# Swapping antibody side chains against a cytochrome oxidase subunit

The target is subunit III of the cbb3-type cytochrome c oxidase from Thermus.

Target sequence: MKRLMPLLAFLGLLALGQSPGAKLYSANCQSCHQATGQGLPGAFPPLTHLDKVVQAKGGREYLIRVVLYGLQGPLTVGGTTYNGVMPPFRQLRDQEVADLLNHVLTTFAKSKAKPISASEVKAQRAKALSPQDVLKSRPPVK

Starting antibody Fv, numbered sequentially along each chain: VH: QVQLVQSGAEVKKPGASVKVSCKAFGYTFTSDLMHWVRQAPGQGLEWVGWIFPRFGFTNYAQKFQGRVTMTRDTSISTAYMELSRLRSDDTAVYYCARNPISTINFDIWGQGTMVTVSS VL: DIQMTQSPSSVSASVGDRVTIACRASESVKKYLNWYQQRPGKAPQLLIYAASKLQSGVPSRFSGSGSGTDFTLTINSLQPEDFATYYCQQINEVPYTFGGGTKLEIK

Folding the sequences together gives this model.
């Protein structure tokens, strides 16, 4: 299908494997949040509104906790309320959690925030939280 | 062909429970949401809830919270809806409906299961 | 909960007529609105999704329009098989509420 991808940029993109973050997203998150992080209204929230979250005080720590410990309870994203469960992924290694979050933040949320580091993830393992307490730690955002 | 085949009609007394099954054919059961919708005789449609079969996640209409349980068995591509503490106004046809993962619609419906609750 | 109001509740029409059915949401559902047809004794069938997109296999005489709170299903040149009940449904947020239905009867 070379004629369907006439630009070297498209061919180069196909020749590069998925980044570690993209592979982790595809394996762990895509079945709910979908291929472009768009979610499903009323079922799975979009991941496109996370720039304001990651920029808020406590937001980086919150996002790390969501991946590690899950999330449960009512959440409003983009004017739609979600009330479900996101499972924990604490079995992922610190660098894997960082790679996953950085993929989500850069690709779906279009964030220019400083990349999440593995040491930041490690710091959040010191005290496990319930999914409900993770939600309570969400910074106020619109 | 994609289809959903439901269990047969049920007659129950008030206070009992009913469990309706919905077997999926012709698509990847674990990749799409399954919804349950009911219709009382001569009435409109009422959404009960959904299950995501891959993980077993559920979301129930508040009206049914505490009385409904949705489960699935992925080895036989079957979803279940159980409704407890039945009352006469639970008499309805109960439908399962597929919601494809990439769209927001109920594109394939089961044939319906009549549940009659009478003394 | 978002309440969906359909009008009229019933309509009598002849084969060949054009029929319009309205659906109003109590608050914006954006374009997240579906239309279903239900023939007597049968399960509902999807006609229109995302307010205006025709489901595969549905005849082109069906069309949907609207966004926000006001939506319309139009059936051009009615056929005998179109005499059924029609439901709108919002899918913007749970619970995914339905309109009360519009029964289309032969005149």

All structures and binding effects here are computed rather than measured, and may be mistaken.

## The heavy-chain loops

Q: Could R to S at heavy position 54 give the binder a tighter hold on the target?

A: No, the predicted hold stays similar. The starting design has no reliable placement on the target, and heavy S54, in CDR-H2, finds no lasting partner. The start remains the parent, the design on which the next mutant is built.

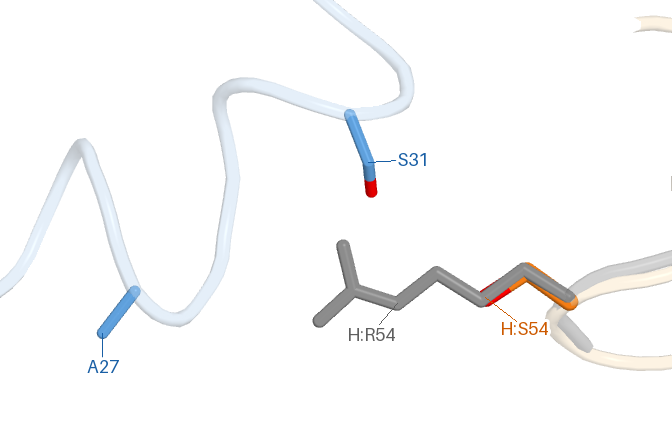
Heavy R to S at position 54, with the old side chain gray, the new one orange, and target A27 and S31 blue. These views use one predicted model apiece and draw its polar contacts as dashes; the discussion ignores those that don't recur across predictions.

Q: Does L to Y at heavy position 33, with I to G at heavy position 101, impair binding?

A: Yes, predicted binding is impaired. Neither parent nor mutant docks convincingly, so contacts cannot explain the loss.

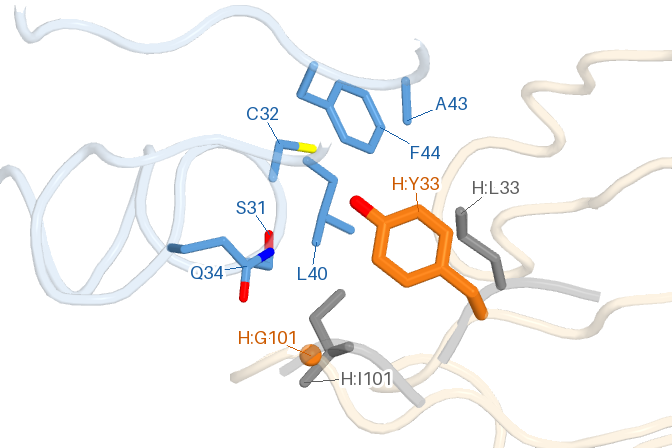
Heavy L to Y at position 33 and I to G at position 101, with target Q34, L40 and F44.

Q: How does I to T at heavy position 101 change binding?

A: It boosts predicted binding, and this mutant becomes the parent. Where the placement was uncertain, heavy T101 in CDR-H3 now rests against target L40 and makes a backbone hydrogen bond to target Q34. The smaller, more polar side chain may help the loop settle.

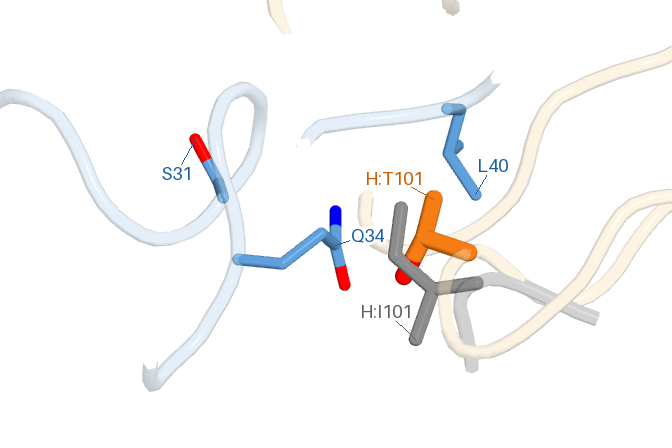
Heavy I to T at position 101, with target S31, Q34 and L40.

Q: Would F to V at heavy position 57 hurt the binder's grip?

A: No, binding is expected to hold steady. Heavy F57 lies against target V85 and P87, while valine reaches only V85. A smaller hydrophobic group seems sufficient, though the parent keeps phenylalanine.

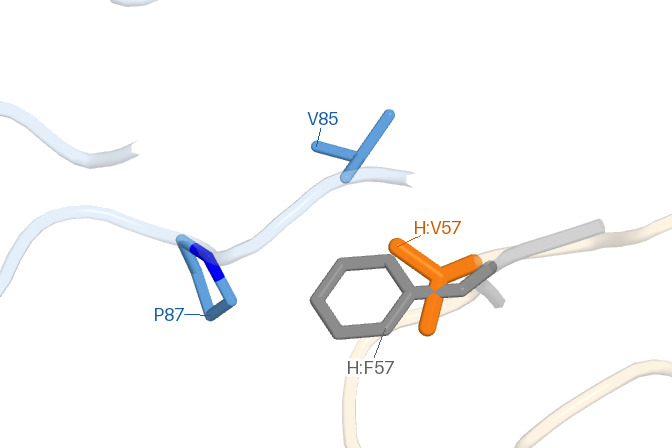
Heavy F to V at position 57, with target V85 and P87.

Q: What happens if we go with F to Q at heavy position 55 and S to Q at heavy position 102?

A: Predicted binding gets weaker. Heavy F55 presses on target C32, whereas glutamine only grazes target S31 and C32. Heavy residue 102 brushes target Q34 either way. Lost aromatic packing is a plausible cause, but neither swap is tested alone.

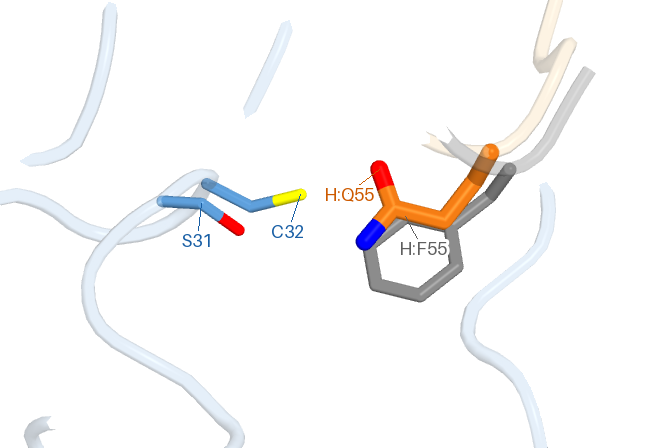
Heavy F to Q at position 55, with target S31 and C32.

Q: Does N to R at heavy position 59, with I to L at heavy position 104, weaken or strengthen binding?

A: It weakens predicted binding. Heavy N59 skims target G42 and N83, and arginine gains a hydrogen bond to the G42 backbone. Heavy L104 covers target L40 and P41 as isoleucine does. These contacts leave the decline unexplained.

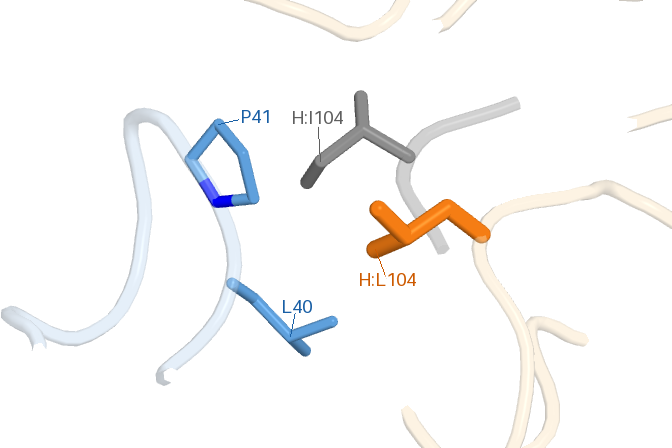
Heavy I to L at position 104, with target L40 and P41.

Q: Could I to S at heavy position 104 tighten the hold?

A: No, the modelled hold stays similar, and isoleucine is kept. Serine gives up most of the contact with target L40 and P41, which suggests that this packing contributes little in this parent.

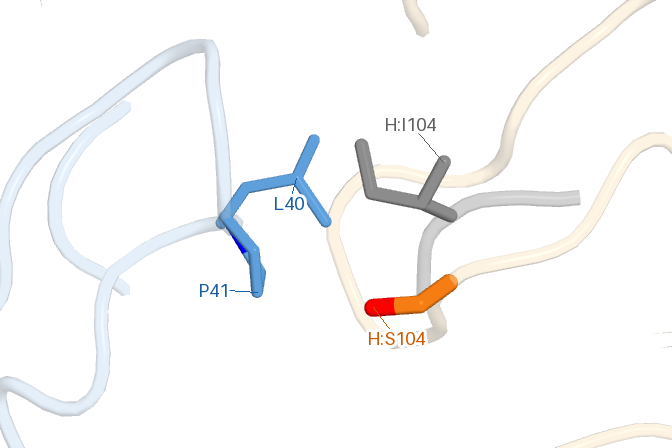
Heavy I to S at position 104, with target L40 and P41.

## Around target L40 and F44

Q: Does T to M at heavy position 101, with E to Q at light position 93, impair binding?

A: No, it improves predicted binding, and both swaps enter the parent. Heavy M101 loses the backbone bond to target Q34 but now lies against target F44 as well as L40. Light residue 93 stays peripheral, shifting from target G42 and T80 to G79 and T80. Long, flexible methionine plausibly suits the hydrophobic pair, though this mutant cannot separate the swaps.

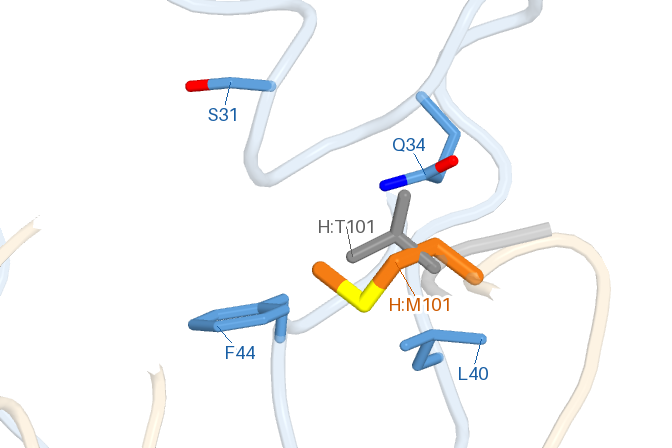
Heavy T to M at position 101, with target S31, Q34, L40 and F44.

Q: How do M to I at heavy position 101 and T to S at heavy position 103 change binding?

A: They erode predicted binding severely. Heavy I101 keeps target F44 and regains the backbone bond to Q34, but leaves L40. Heavy W50 also loses its contact with target F44. Heavy residue 103 hardly meets target L40 in either form, so suspicion falls on isoleucine, whose branching near the backbone may fit poorly.

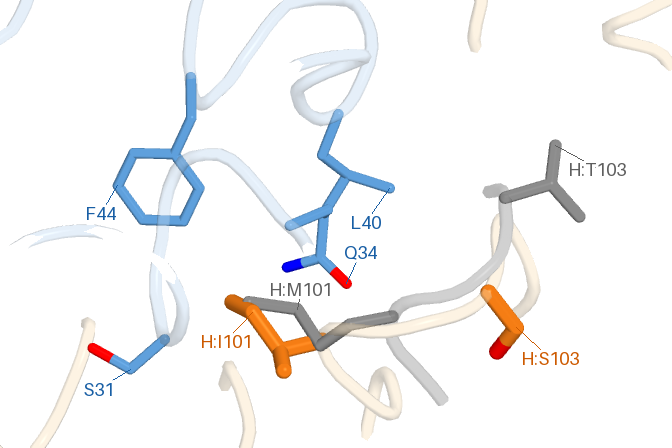
Heavy M to I at position 101 and T to S at position 103, with target Q34, L40 and F44.

Q: Would L to I at heavy position 33 hurt the grip?

A: Yes, it is predicted to weaken binding. Both isomers sit against target L40 and F44, so the contact partners offer no explanation. This CDR-H1 position may be sensitive to shape as well as hydrophobicity.

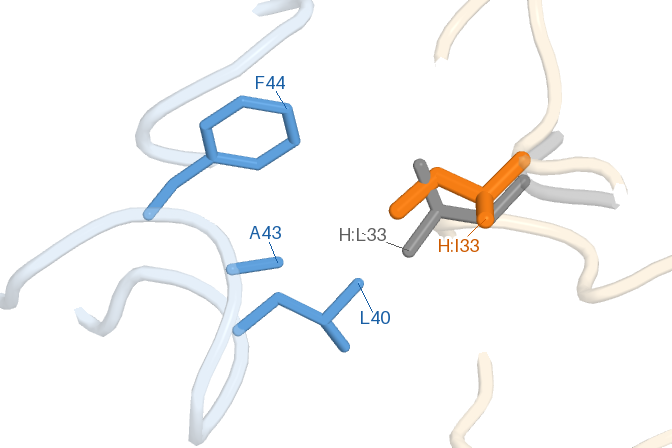
Heavy L to I at position 33, with target L40, A43 and F44.

Q: What happens with M to A at heavy position 101?

A: Predicted binding gets much weaker. Alanine makes the backbone bond to target Q34 but reaches neither L40 nor F44. New contacts from heavy F52, R54 and F55, to target S31, A27 and P87 respectively, do not compensate. This lone swap shows that methionine matters in the model, probably by covering the hydrophobic pair.

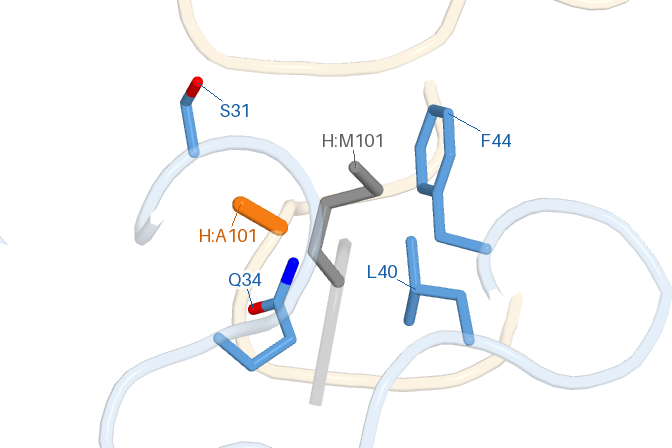
Heavy M to A at position 101, with target S31, Q34, L40 and F44.

## CDR-H2 and the light-chain loops

Q: Does R to K at heavy position 54, with T to I at heavy position 103, weaken or strengthen binding?

A: Neither; predicted binding is steady, and the parent stands. Lysine keeps arginine's packing against target S31 without its hydrogen bond, and heavy F52 gains contact there. Heavy residue 103 still only grazes target L40. That hydrogen bond appears dispensable.

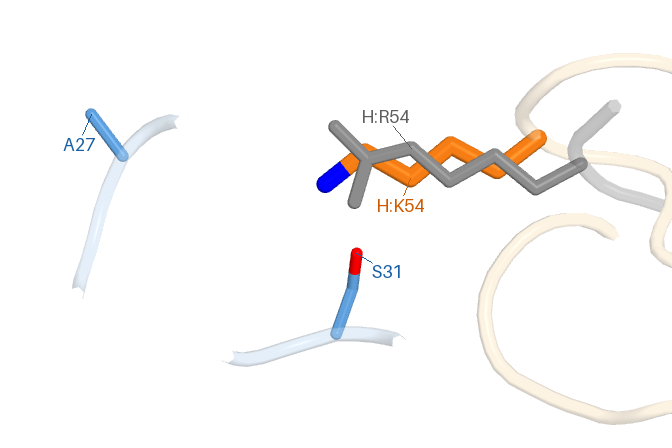
Heavy R to K at position 54, with target A27 and S31.

Q: Could F to R at heavy position 57, with N to Y at light position 92, give a tighter hold?

A: No, the predicted hold is far looser. In the parent, heavy F57 covers target V85 and P87, and light N92 skims target P41, G42 and T80. The mutant cannot be placed reliably. A charge on a hydrophobic patch or added bulk in CDR-L3 could be responsible.

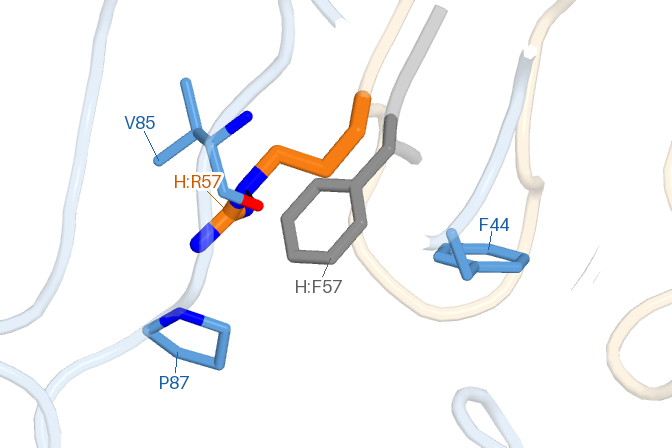
Heavy F to R at position 57, with target F44, V85 and P87.

Q: Do R to L at heavy position 54 and K to H at light position 30 impair binding?

A: Yes, computed binding is impaired. Leucine loses the hydrogen bond and most contact with target S31, while light residue 30 trades a faint touch on target G78 for one on G79. Light N92 gains a hydrogen bond to target T80, but light V94 leaves target G42. Neither swap can be singled out.

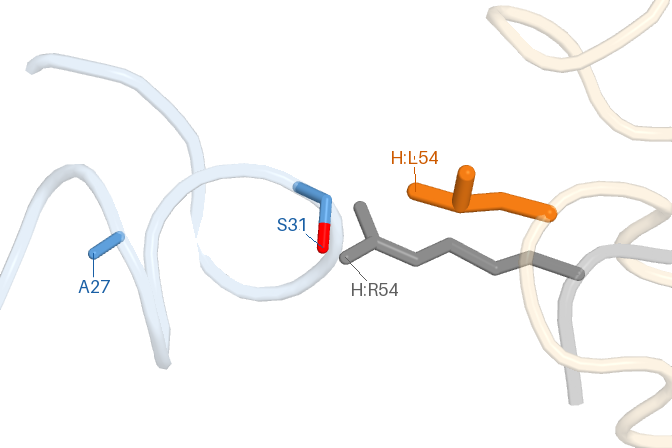
Heavy R to L at position 54, with target A27 and S31.

Q: How do R to I at heavy position 54 and Y to N at light position 96 change binding?

A: They erode predicted binding sharply. Heavy I54 lets go of target S31, and light N96 loses tyrosine's hydrogen bond to the target P41 backbone. New contacts from heavy F52 to target S31 and light N92 to target T80 fall short. Since heavy position 54 tolerates some swaps, losing tyrosine's reach may matter more, though both mutants with a hydrophobic residue 54 fare worse.

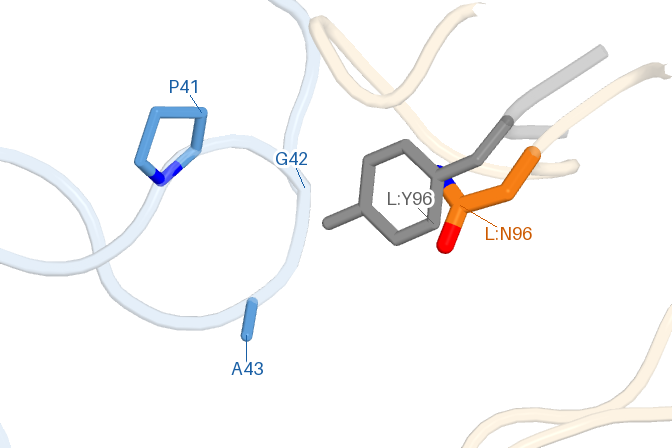
Light Y to N at position 96, with target P41, G42 and A43.

## The base of CDR-H3

Q: Would N to H at heavy position 99, with P to R at heavy position 100, hurt the grip?

A: No, it is predicted to improve it, and both swaps are kept. Neither old residue has a stable target partner. Heavy H99 now leans on target L40, while heavy R100 stays unengaged. Light K30 gains a hydrogen bond to target T80, and light N92 bonds backbone to backbone with target G42, which light V94 leaves. The histidine ring may add packing, and removing proline may reshape the loop, but their shares are unknown.

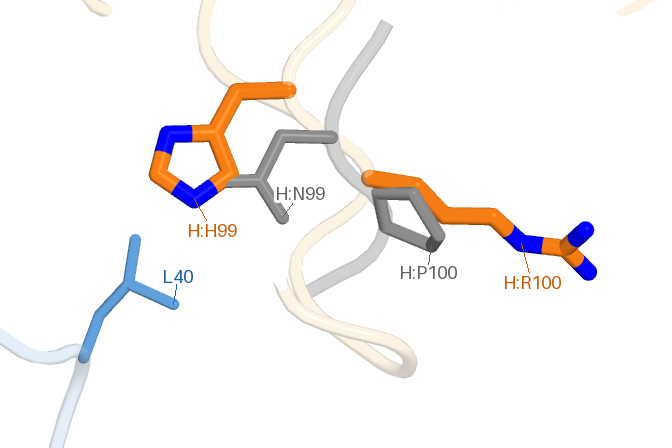
Heavy N to H at position 99 and P to R at position 100, with target L40.

## The whole interface

This last mutant is the best overall, carrying heavy H99, R100 and M101 and light Q93. Its predicted binding is far better than the start's, and its interface is modelled with moderate confidence.

Final design: VH: QVQLVQSGAEVKKPGASVKVSCKAFGYTFTSDLMHWVRQAPGQGLEWVGWIFPRFGFTNYAQKFQGRVTMTRDTSISTAYMELSRLRSDDTAVYYCARHRMSTINFDIWGQGTMVTVSS VL: DIQMTQSPSSVSASVGDRVTIACRASESVKKYLNWYQQRPGKAPQLLIYAASKLQSGVPSRFSGSGSGTDFTLTINSLQPEDFATYYCQQINQVPYTFGGGTKLEIK

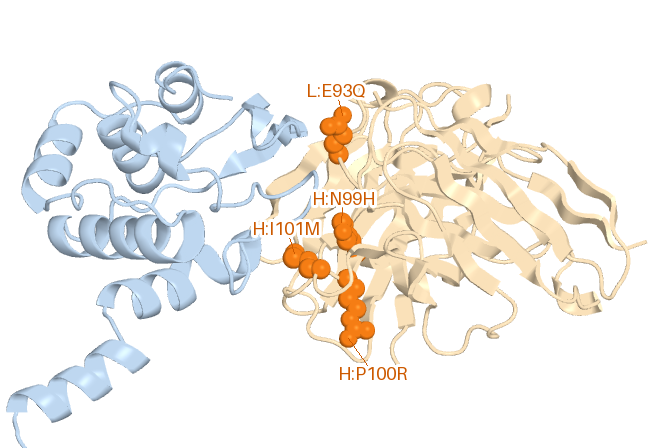
The final complex, with the target pale blue, the binder pale orange and side chains that differ from the start as orange spheres.

The predictions favor a binder that covers target L40 and F44 with well-shaped hydrophobic groups. The clearest cases are methionine at heavy 101 and leucine at heavy 33, joined in the model by the rings of heavy W50, F52 and H99. Paired swaps suggest keeping an aromatic at heavy 55 against target C32, and tyrosine at light 96 to reach the target P41 backbone. Heavy 57 accepts phenylalanine or valine, while heavy 54 and 104 tolerate some polar replacements.

The predictions argue against alanine at heavy 101, isoleucine at heavy 33 or 101, and arginine at heavy 57 combined with tyrosine at light 92. They also disfavor giving up packing on target L40 and F44 in exchange for a hydrogen bond.